# Mutating a nanobody against the HicA toxin

The target is the HicA toxin of a toxin-antitoxin system from Alphaproteobacteria, possibly just one domain of it.

Target sequence: MEKEAKTDAELEDMILQRLLIGGVFVSVRRDEILGWRPMVVTAPKHTRNAQELADKIAAELRKKFTLKD

Starting nanobody, numbered sequentially: QVQLVESGGGLVQAGGSLRLSCAASGSVSNIIYMGWYRQAPGKQRELVAAIGKYDATRYADSVKGRFTISRDNAKNTVYLQMNSLKPGDTAVYYCNLGQRRGRLQEGYWGQGTQVTVSS

Backbone model:
């Protein structure tokens, strides 16, 4: 199964528009095991699980997309 | 340098309706999401509703079935239709925008509009 390569910015925006949490920024980084993963840079205090939600979203996106070299 | 202009707030009787609008202007680019948060005196700012680029929405449990978020992409404007208002909906409502401008992730907040629901 071939996956489509996306830039870090494209993957970040795909995650952000699915999270729908104001005040959150996401940085997509290369990962030796997963290929790529999101890192939540800021989060509102009342949504302490923003990283967990971003990881779940990334797991679904990773089925279709790789991080472009 | 994006400006968010909120309108439509005010005083309304319980059971009534209001429609909030928020228009984005300035260096508006690839909008990723827009939404509404609210803050009552002595409380933390909380999500009310948000809408993403591909029609994904998120609502607070306390407003589901009563509030509807929508947007007009041509006008860079988000709306919040608030029906069956309760005194507990009294708060300052803030517009929020997240966008991509070049390689930057940017977030903006409006100045807020007061909604007061009388019993």
């Amino acid at each position: 199964m071939e996956k489509e390569a996306k830039t870090d910015a494209e993957l970040e925006d795909m995650i952000l528009q699915r999270l729908l949490i104001g005040g959150v920024f996401v940085s997509v980084r290369r990962d030796e095991i997963l290929g790529w993963r999101p890192m939540v840079v800021t989060a509102p205090k009342h949504t302490r699980n923003a990283q967990e939600l971003a990881d779940k979203i990334a797991a679904e996106l990773r089925k279709k997309f790789t991080l472009k070299d | 340098q994006v400006q968010l202009v909120e309108s439509g707030g005010g005083l309304v009787q319980a059971g009534g309706s209001l429609r909030l609008s928020c228009a984005a202007s300035g260096s508006v680019s690839n909008i990723i999401y827009m939404g509404w948060y609210r803050q009552a005196p002595g409380k933390q700012r909380e999500l009310v509703a948000a809408i993403g680029k591909y029609d994904a929405t998120r609502y607070a449990d306390s407003v589901k079935g009563r509030f509807t978020i929508s947007r007009d992409n041509a006008k860079n404007t988000v709306y919040l239709q608030m029906n069956s208002l309760k005194p507990g909906d009294t708060a300052v409502y803030y517009c929020n925008l997240g966008q991509r401008r070049g390689r930057l992730q940017e977030g903006y907040w409006g100045q807020g509009t007061q909604v007061t629901v009388s019993s």

All structures and changes in binding described here are computed; none has been measured.

## Isoleucine 32 to proline

Isoleucine 32 to proline is expected to weaken binding greatly relative to the starting design, our initial reference. In CDR1, Ile32 rests against Asp13, Leu16 and Gln17 on a target helix. Proline is shorter and constrains the backbone, which may explain why the variant cannot be placed reliably.

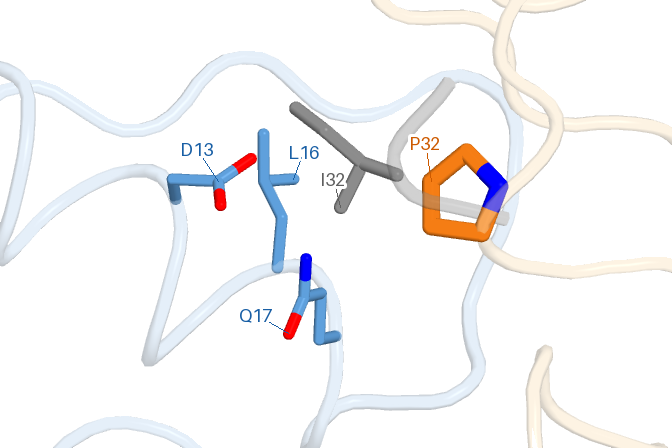
Isoleucine 32 to proline beside target Asp13, Leu16 and Gln17, with the old side chain gray, the new one orange and the target's residues blue. Dashes in these pictures mark polar contacts in a single prediction; the description keeps to bonds found in a majority of the models.

## Asparagine 30 to glycine, alanine 56 to phenylalanine

Judged against the reference, asparagine 30 to glycine with alanine 56 to phenylalanine confers much poorer predicted binding. Both original residues only graze the target. Gly30 makes no lasting contact, while Phe56 in CDR2 reaches target Arg18. Hydrogen bonds form to the target's Gln17 and Arg18, but binder Ile32 and Arg100 stop packing against Asp13, and Gln105 loses its bond to Glu12. The trade seems unfavorable, though neither mutation can be singled out.

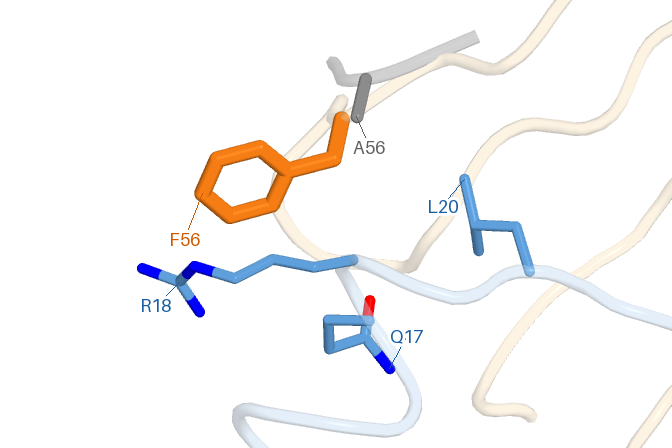
Alanine 56 to phenylalanine, with target Gln17, Arg18 and Leu20.

## Isoleucine 32 to arginine, tyrosine 54 to serine

When isoleucine 32 to arginine and tyrosine 54 to serine are applied, binding should weaken sharply. Both original side chains lie against target Gln17, and without them no dependable complex emerges. Arginine might in principle pair with target Asp13, but it also brings charge near the hydrophobic Leu16.

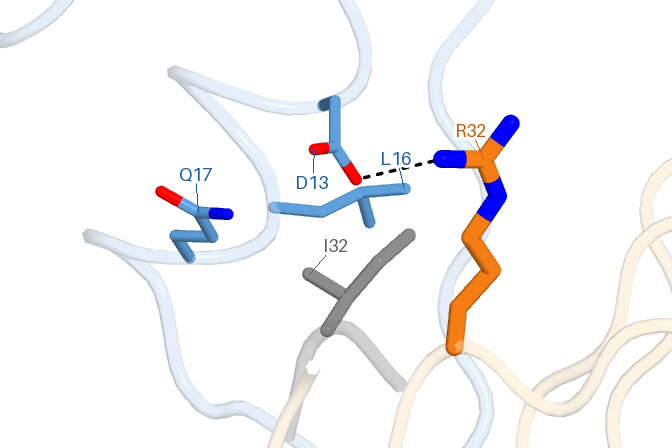
Isoleucine 32 to arginine, with target Asp13, Leu16 and Gln17.

## Glycine 52 to asparagine, arginine 58 to isoleucine

Two CDR2 mutations, glycine 52 to asparagine and arginine 58 to isoleucine, greatly weaken predicted binding. Gly52 skims the target's Gln17 and Leu20, while Arg58 leans on Leu20 and hydrogen-bonds to the Leu19 backbone. The variant's pose is uncertain. Isoleucine's side chain cannot make that bond, and asparagine may crowd the interface.

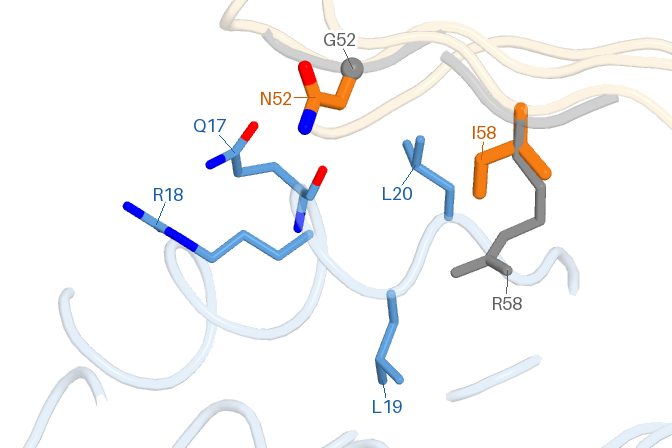
Glycine 52 to asparagine and arginine 58 to isoleucine, overlaid on the earlier pose, with target Gln17, Arg18, Leu19 and Leu20.

## Alanine 50 to tryptophan, glycine 107 to tryptophan

With alanine 50 to tryptophan and glycine 107 to tryptophan, the binder is predicted to hold the target far less tightly. Ala50 in CDR2 meets target Leu20, and Gly107 in CDR3 brushes Phe25. Those hydrophobic neighbors could suit an indole, but no convincing pose results, perhaps because one or both rings lack room.

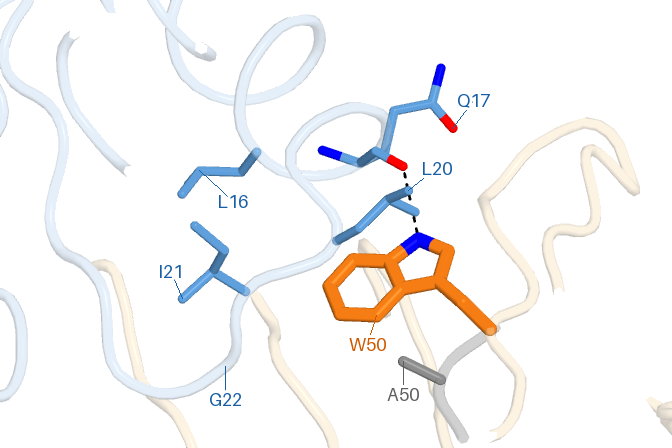
Alanine 50 to tryptophan, with target Leu16, Gln17, Leu20, Ile21 and Gly22.

## Alanine 50 to valine, arginine 100 to leucine

Alanine 50 to valine with arginine 100 to leucine is expected to weaken binding severely. Arg100, in CDR3, forms salt bridges with target Glu12 and Asp13, lies against Ala9 and Asp13, and hydrogen-bonds to the Ala9 backbone. Leucine offers none of that polar chemistry, and valine adds bulk beside target Leu20. With no reliable pose, their contributions cannot be separated.

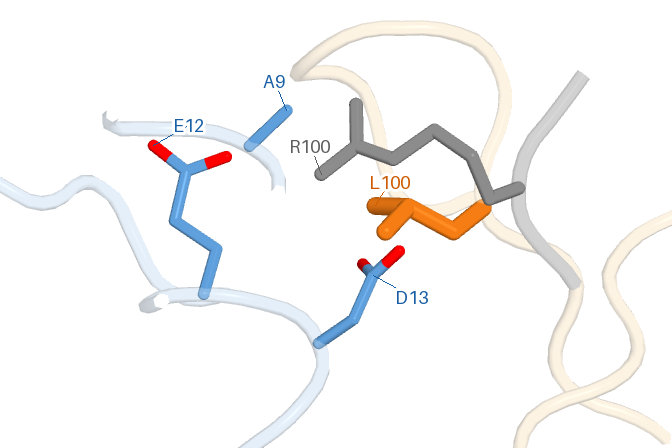
Arginine 100 to leucine, overlaid on the earlier pose, with target Ala9, Glu12 and Asp13.

## Isoleucine 32 to phenylalanine

Compared with the reference, isoleucine 32 to phenylalanine confers diminished binding in the model. The ring keeps target Leu16 and reaches Phe25, but gives up Asp13 and Gln17. Hydrophobicity alone seems insufficient here; the side chain probably has to match the shape of the helix surface too.

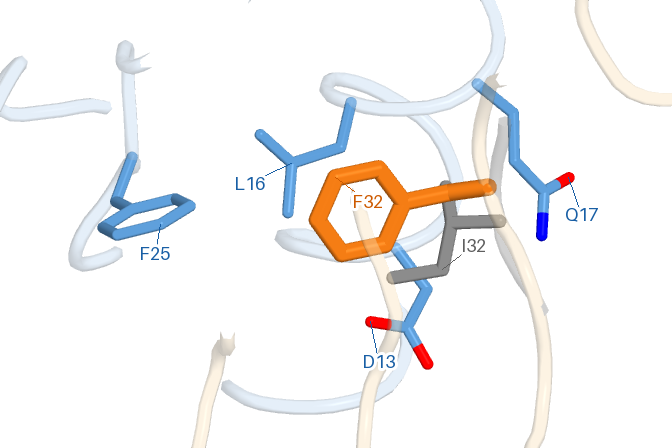
Isoleucine 32 to phenylalanine, with target Asp13, Leu16, Gln17 and Phe25.

## Tyrosine 54 to aspartate

When tyrosine 54 to aspartate is applied, binding should strengthen. Asp54 preserves the tyrosine's contact with target Gln17 and adds a hydrogen bond to it from its own backbone. A small acidic residue may let CDR2 settle more closely, and its charge plausibly suits the neighboring target Arg18. This variant becomes the reference, so Asp54 is carried forward.

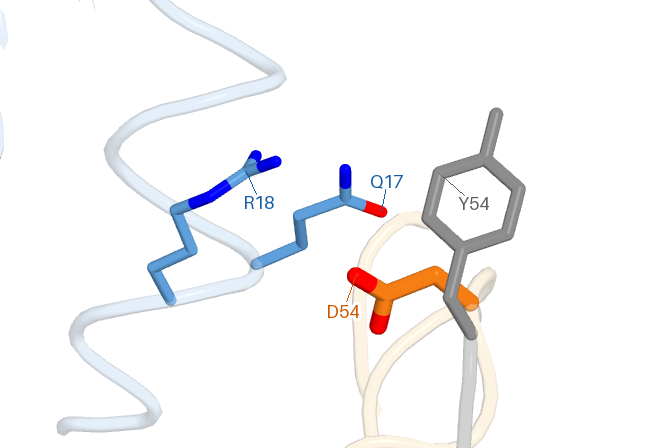
Tyrosine 54 to aspartate, with target Gln17 and Arg18.

## Glycine 52 to methionine

In CDR2, glycine 52 to methionine weakens predicted binding considerably. Methionine presses against target Gln17 and Leu20, which glycine hardly reached, and framework Tyr37 gains a hydrogen bond to the Leu20 backbone. However, binder Tyr33 and Tyr37 no longer pack against target Gly22, and Lys53 leaves Gln17. The added side chain seems to act as a wedge, displacing neighboring contacts.

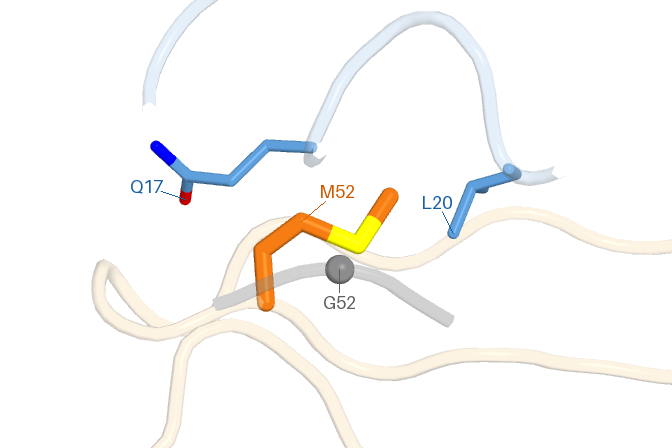
Glycine 52 to methionine, with target Gln17 and Leu20.

## Tyrosine 33 to glutamate

With tyrosine 33 to glutamate, the modelled binder appears to bind much less tightly. In the reference, this CDR1 ring covers the target's Leu16, Leu20 and Gly22. Glutamate puts a charge against that nonpolar patch, a likely reason why no trustworthy complex is found.

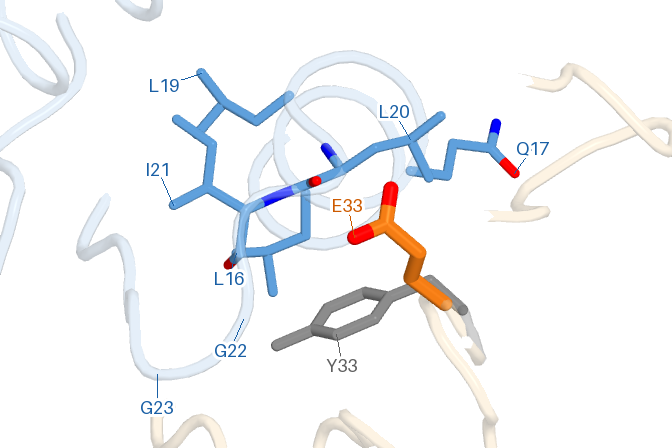
Tyrosine 33 to glutamate, overlaid on the earlier pose, with target Leu16, Gln17 and Leu19 through Gly23.

## Arginine 58 to methionine, arginine 100 to alanine

Arginine 58 to methionine with arginine 100 to alanine is expected to impair binding heavily. Methionine could still lie against target Leu20, but cannot replace the hydrogen bond to the Leu19 backbone, and alanine cannot form salt bridges with Glu12 and Asp13. The binder's placement becomes uncertain, and either loss could be responsible.

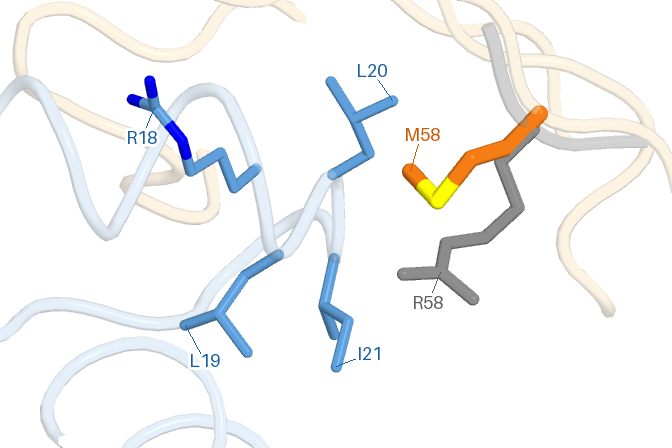
Arginine 58 to methionine, overlaid on the earlier pose, with target Arg18, Leu19, Leu20 and Ile21.

## Arginine 100 to serine

Judged against the reference, arginine 100 to serine confers far weaker predicted binding. This mutation alone is enough to leave the pose unresolved. Serine is polar but short and neutral, so the target's Glu12 and Asp13 apparently call for arginine's reach, its charge, or both.

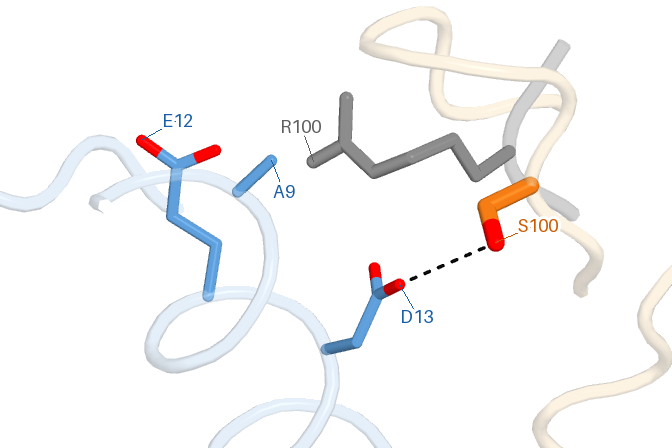
Arginine 100 to serine, with target Ala9, Glu12 and Asp13.

## Isoleucine 32 to valine, glycine 52 to serine

When isoleucine 32 to valine and glycine 52 to serine are applied, binding should weaken substantially. Val32 retains target Leu16 and Gln17 but loses Asp13. Ser52 now contacts Gln17, while binder Asp54 loses both its packing and its backbone hydrogen bond there. Serine may be nudging CDR2 out of place, although the shorter valine could share the blame.

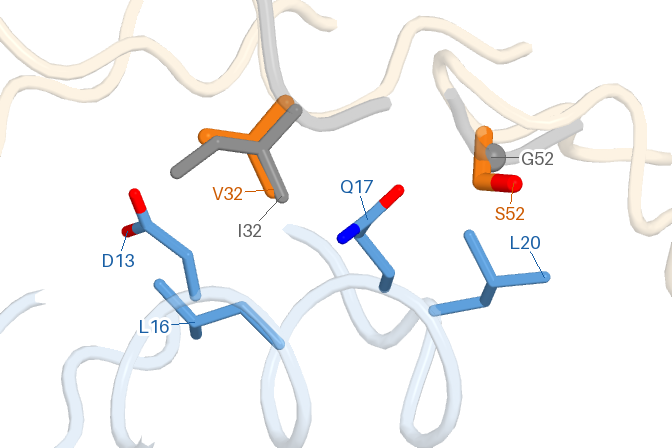
Isoleucine 32 to valine and glycine 52 to serine, with target Asp13, Leu16, Gln17 and Leu20.

## Isoleucine 32 to leucine, asparagine 96 to phenylalanine

In CDR1 and CDR3, isoleucine 32 to leucine and asparagine 96 to phenylalanine together strengthen predicted binding. Leu32 keeps target Asp13 and Leu16 but releases Gln17. Where Asn96 only skirted the target's Gly22 and Gly23, Phe96 lies against Gly22, whose lack of a side chain could suit a flat ring.

Meanwhile, binder Tyr33 and Tyr37 stop packing against Gly22, and Asp54 loses its backbone bond to Gln17. The contacts therefore do not fully explain the gain, and neither mutation can take sole credit. Both join Asp54 in the new reference.

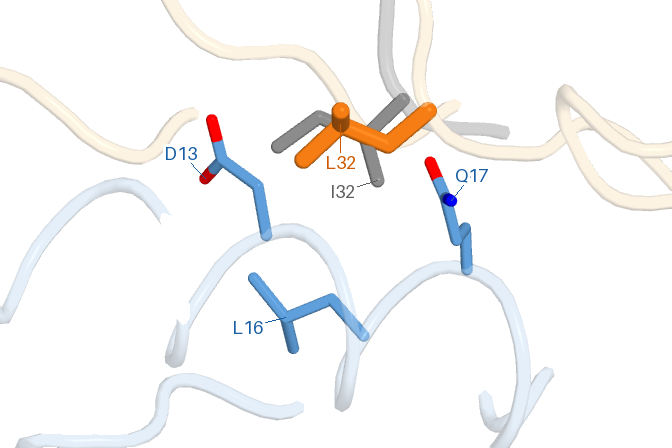
Isoleucine 32 to leucine, with target Asp13, Leu16 and Gln17.

## Leucine 32 to valine

With leucine 32 to valine, the binder is predicted to bind less tightly. Valine touches target Asp13, Leu16 and Gln17, and binder Asp54 recovers its packing and backbone bond with Gln17, but Arg100 loses its hydrogen bond to the target's Ala9 backbone. That loss, or a looser fit from the smaller side chain, may outweigh the gains. Leu32 stays.

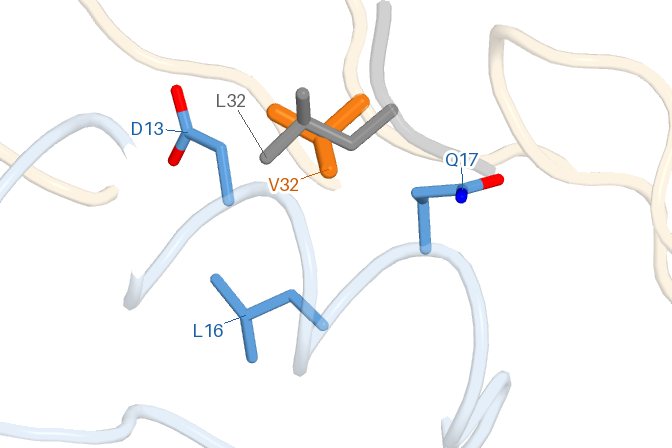
Leucine 32 to valine, with target Asp13, Leu16 and Gln17.

## Arginine 100 to leucine

Arginine 100 to leucine is expected to weaken binding drastically. Its side chain can replace neither the salt bridges to target Glu12 and Asp13 nor the hydrogen bond to Ala9, and no credible pose remains. As with serine, a neutral residue seems ill suited to this acidic patch.

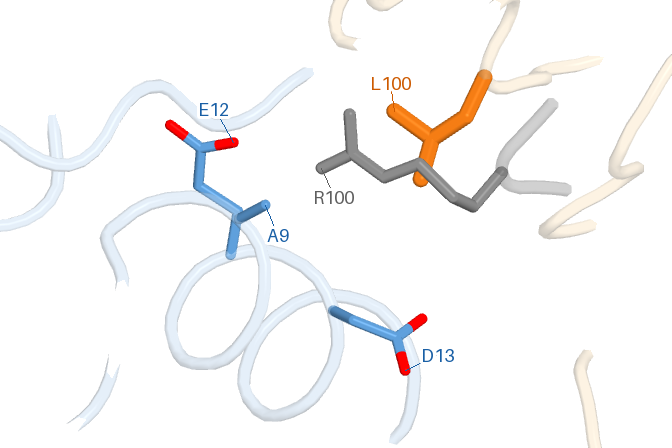
Arginine 100 to leucine, with target Ala9, Glu12 and Asp13.

## What this target wants from a binder

The best design carries isoleucine 32 to leucine, tyrosine 54 to aspartate and asparagine 96 to phenylalanine. It has a confidently modelled interface and is predicted to bind far better than the starting nanobody.

Final sequence: QVQLVESGGGLVQAGGSLRLSCAASGSVSNILYMGWYRQAPGKQRELVAAIGKDDATRYADSVKGRFTISRDNAKNTVYLQMNSLKPGDTAVYYCFLGQRRGRLQEGYWGQGTQVTVSS

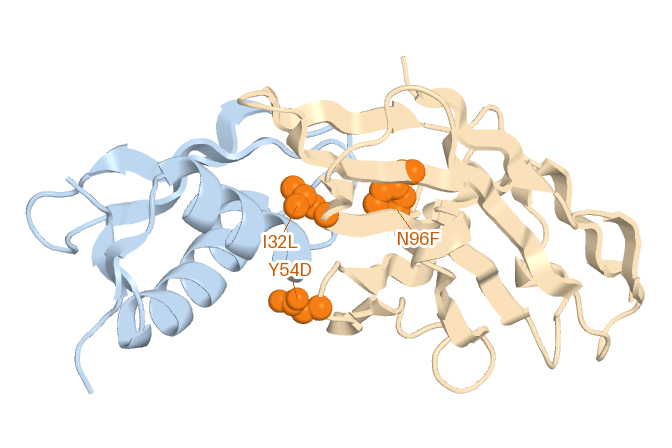
The final complex, with the target pale blue, the binder pale orange and side chains that differ from the start as orange spheres.

The predictions favor complementary charges around a nonpolar center. Binder Arg100 pairs with target Glu12 and Asp13. In the final model, Asp54 forms a salt bridge with target Arg18 and a hydrogen bond with Gln17, while Arg58 bonds to the Arg18 and Leu19 backbone. Arg58 looks worth keeping, though it is only ever replaced alongside another mutation.

Over the target's Leu16 and Leu20, the models favor a medium-sized aliphatic residue at binder position 32 and the aromatic Tyr33, with Phe96 accommodated against target Gly22. The binder's Tyr37 and Trp109 also meet Gly22, and its Gln105 spans Glu12, Leu16, Phe25 and the Val26 backbone, but these three remain untested.

The predictions argue against neutral residues at binder position 100, an acid at 33, and proline, phenylalanine or valine at 32. They also favor keeping Gly52 and, more tentatively, Ala50 small, since every variant that enlarges either is predicted to bind far more weakly.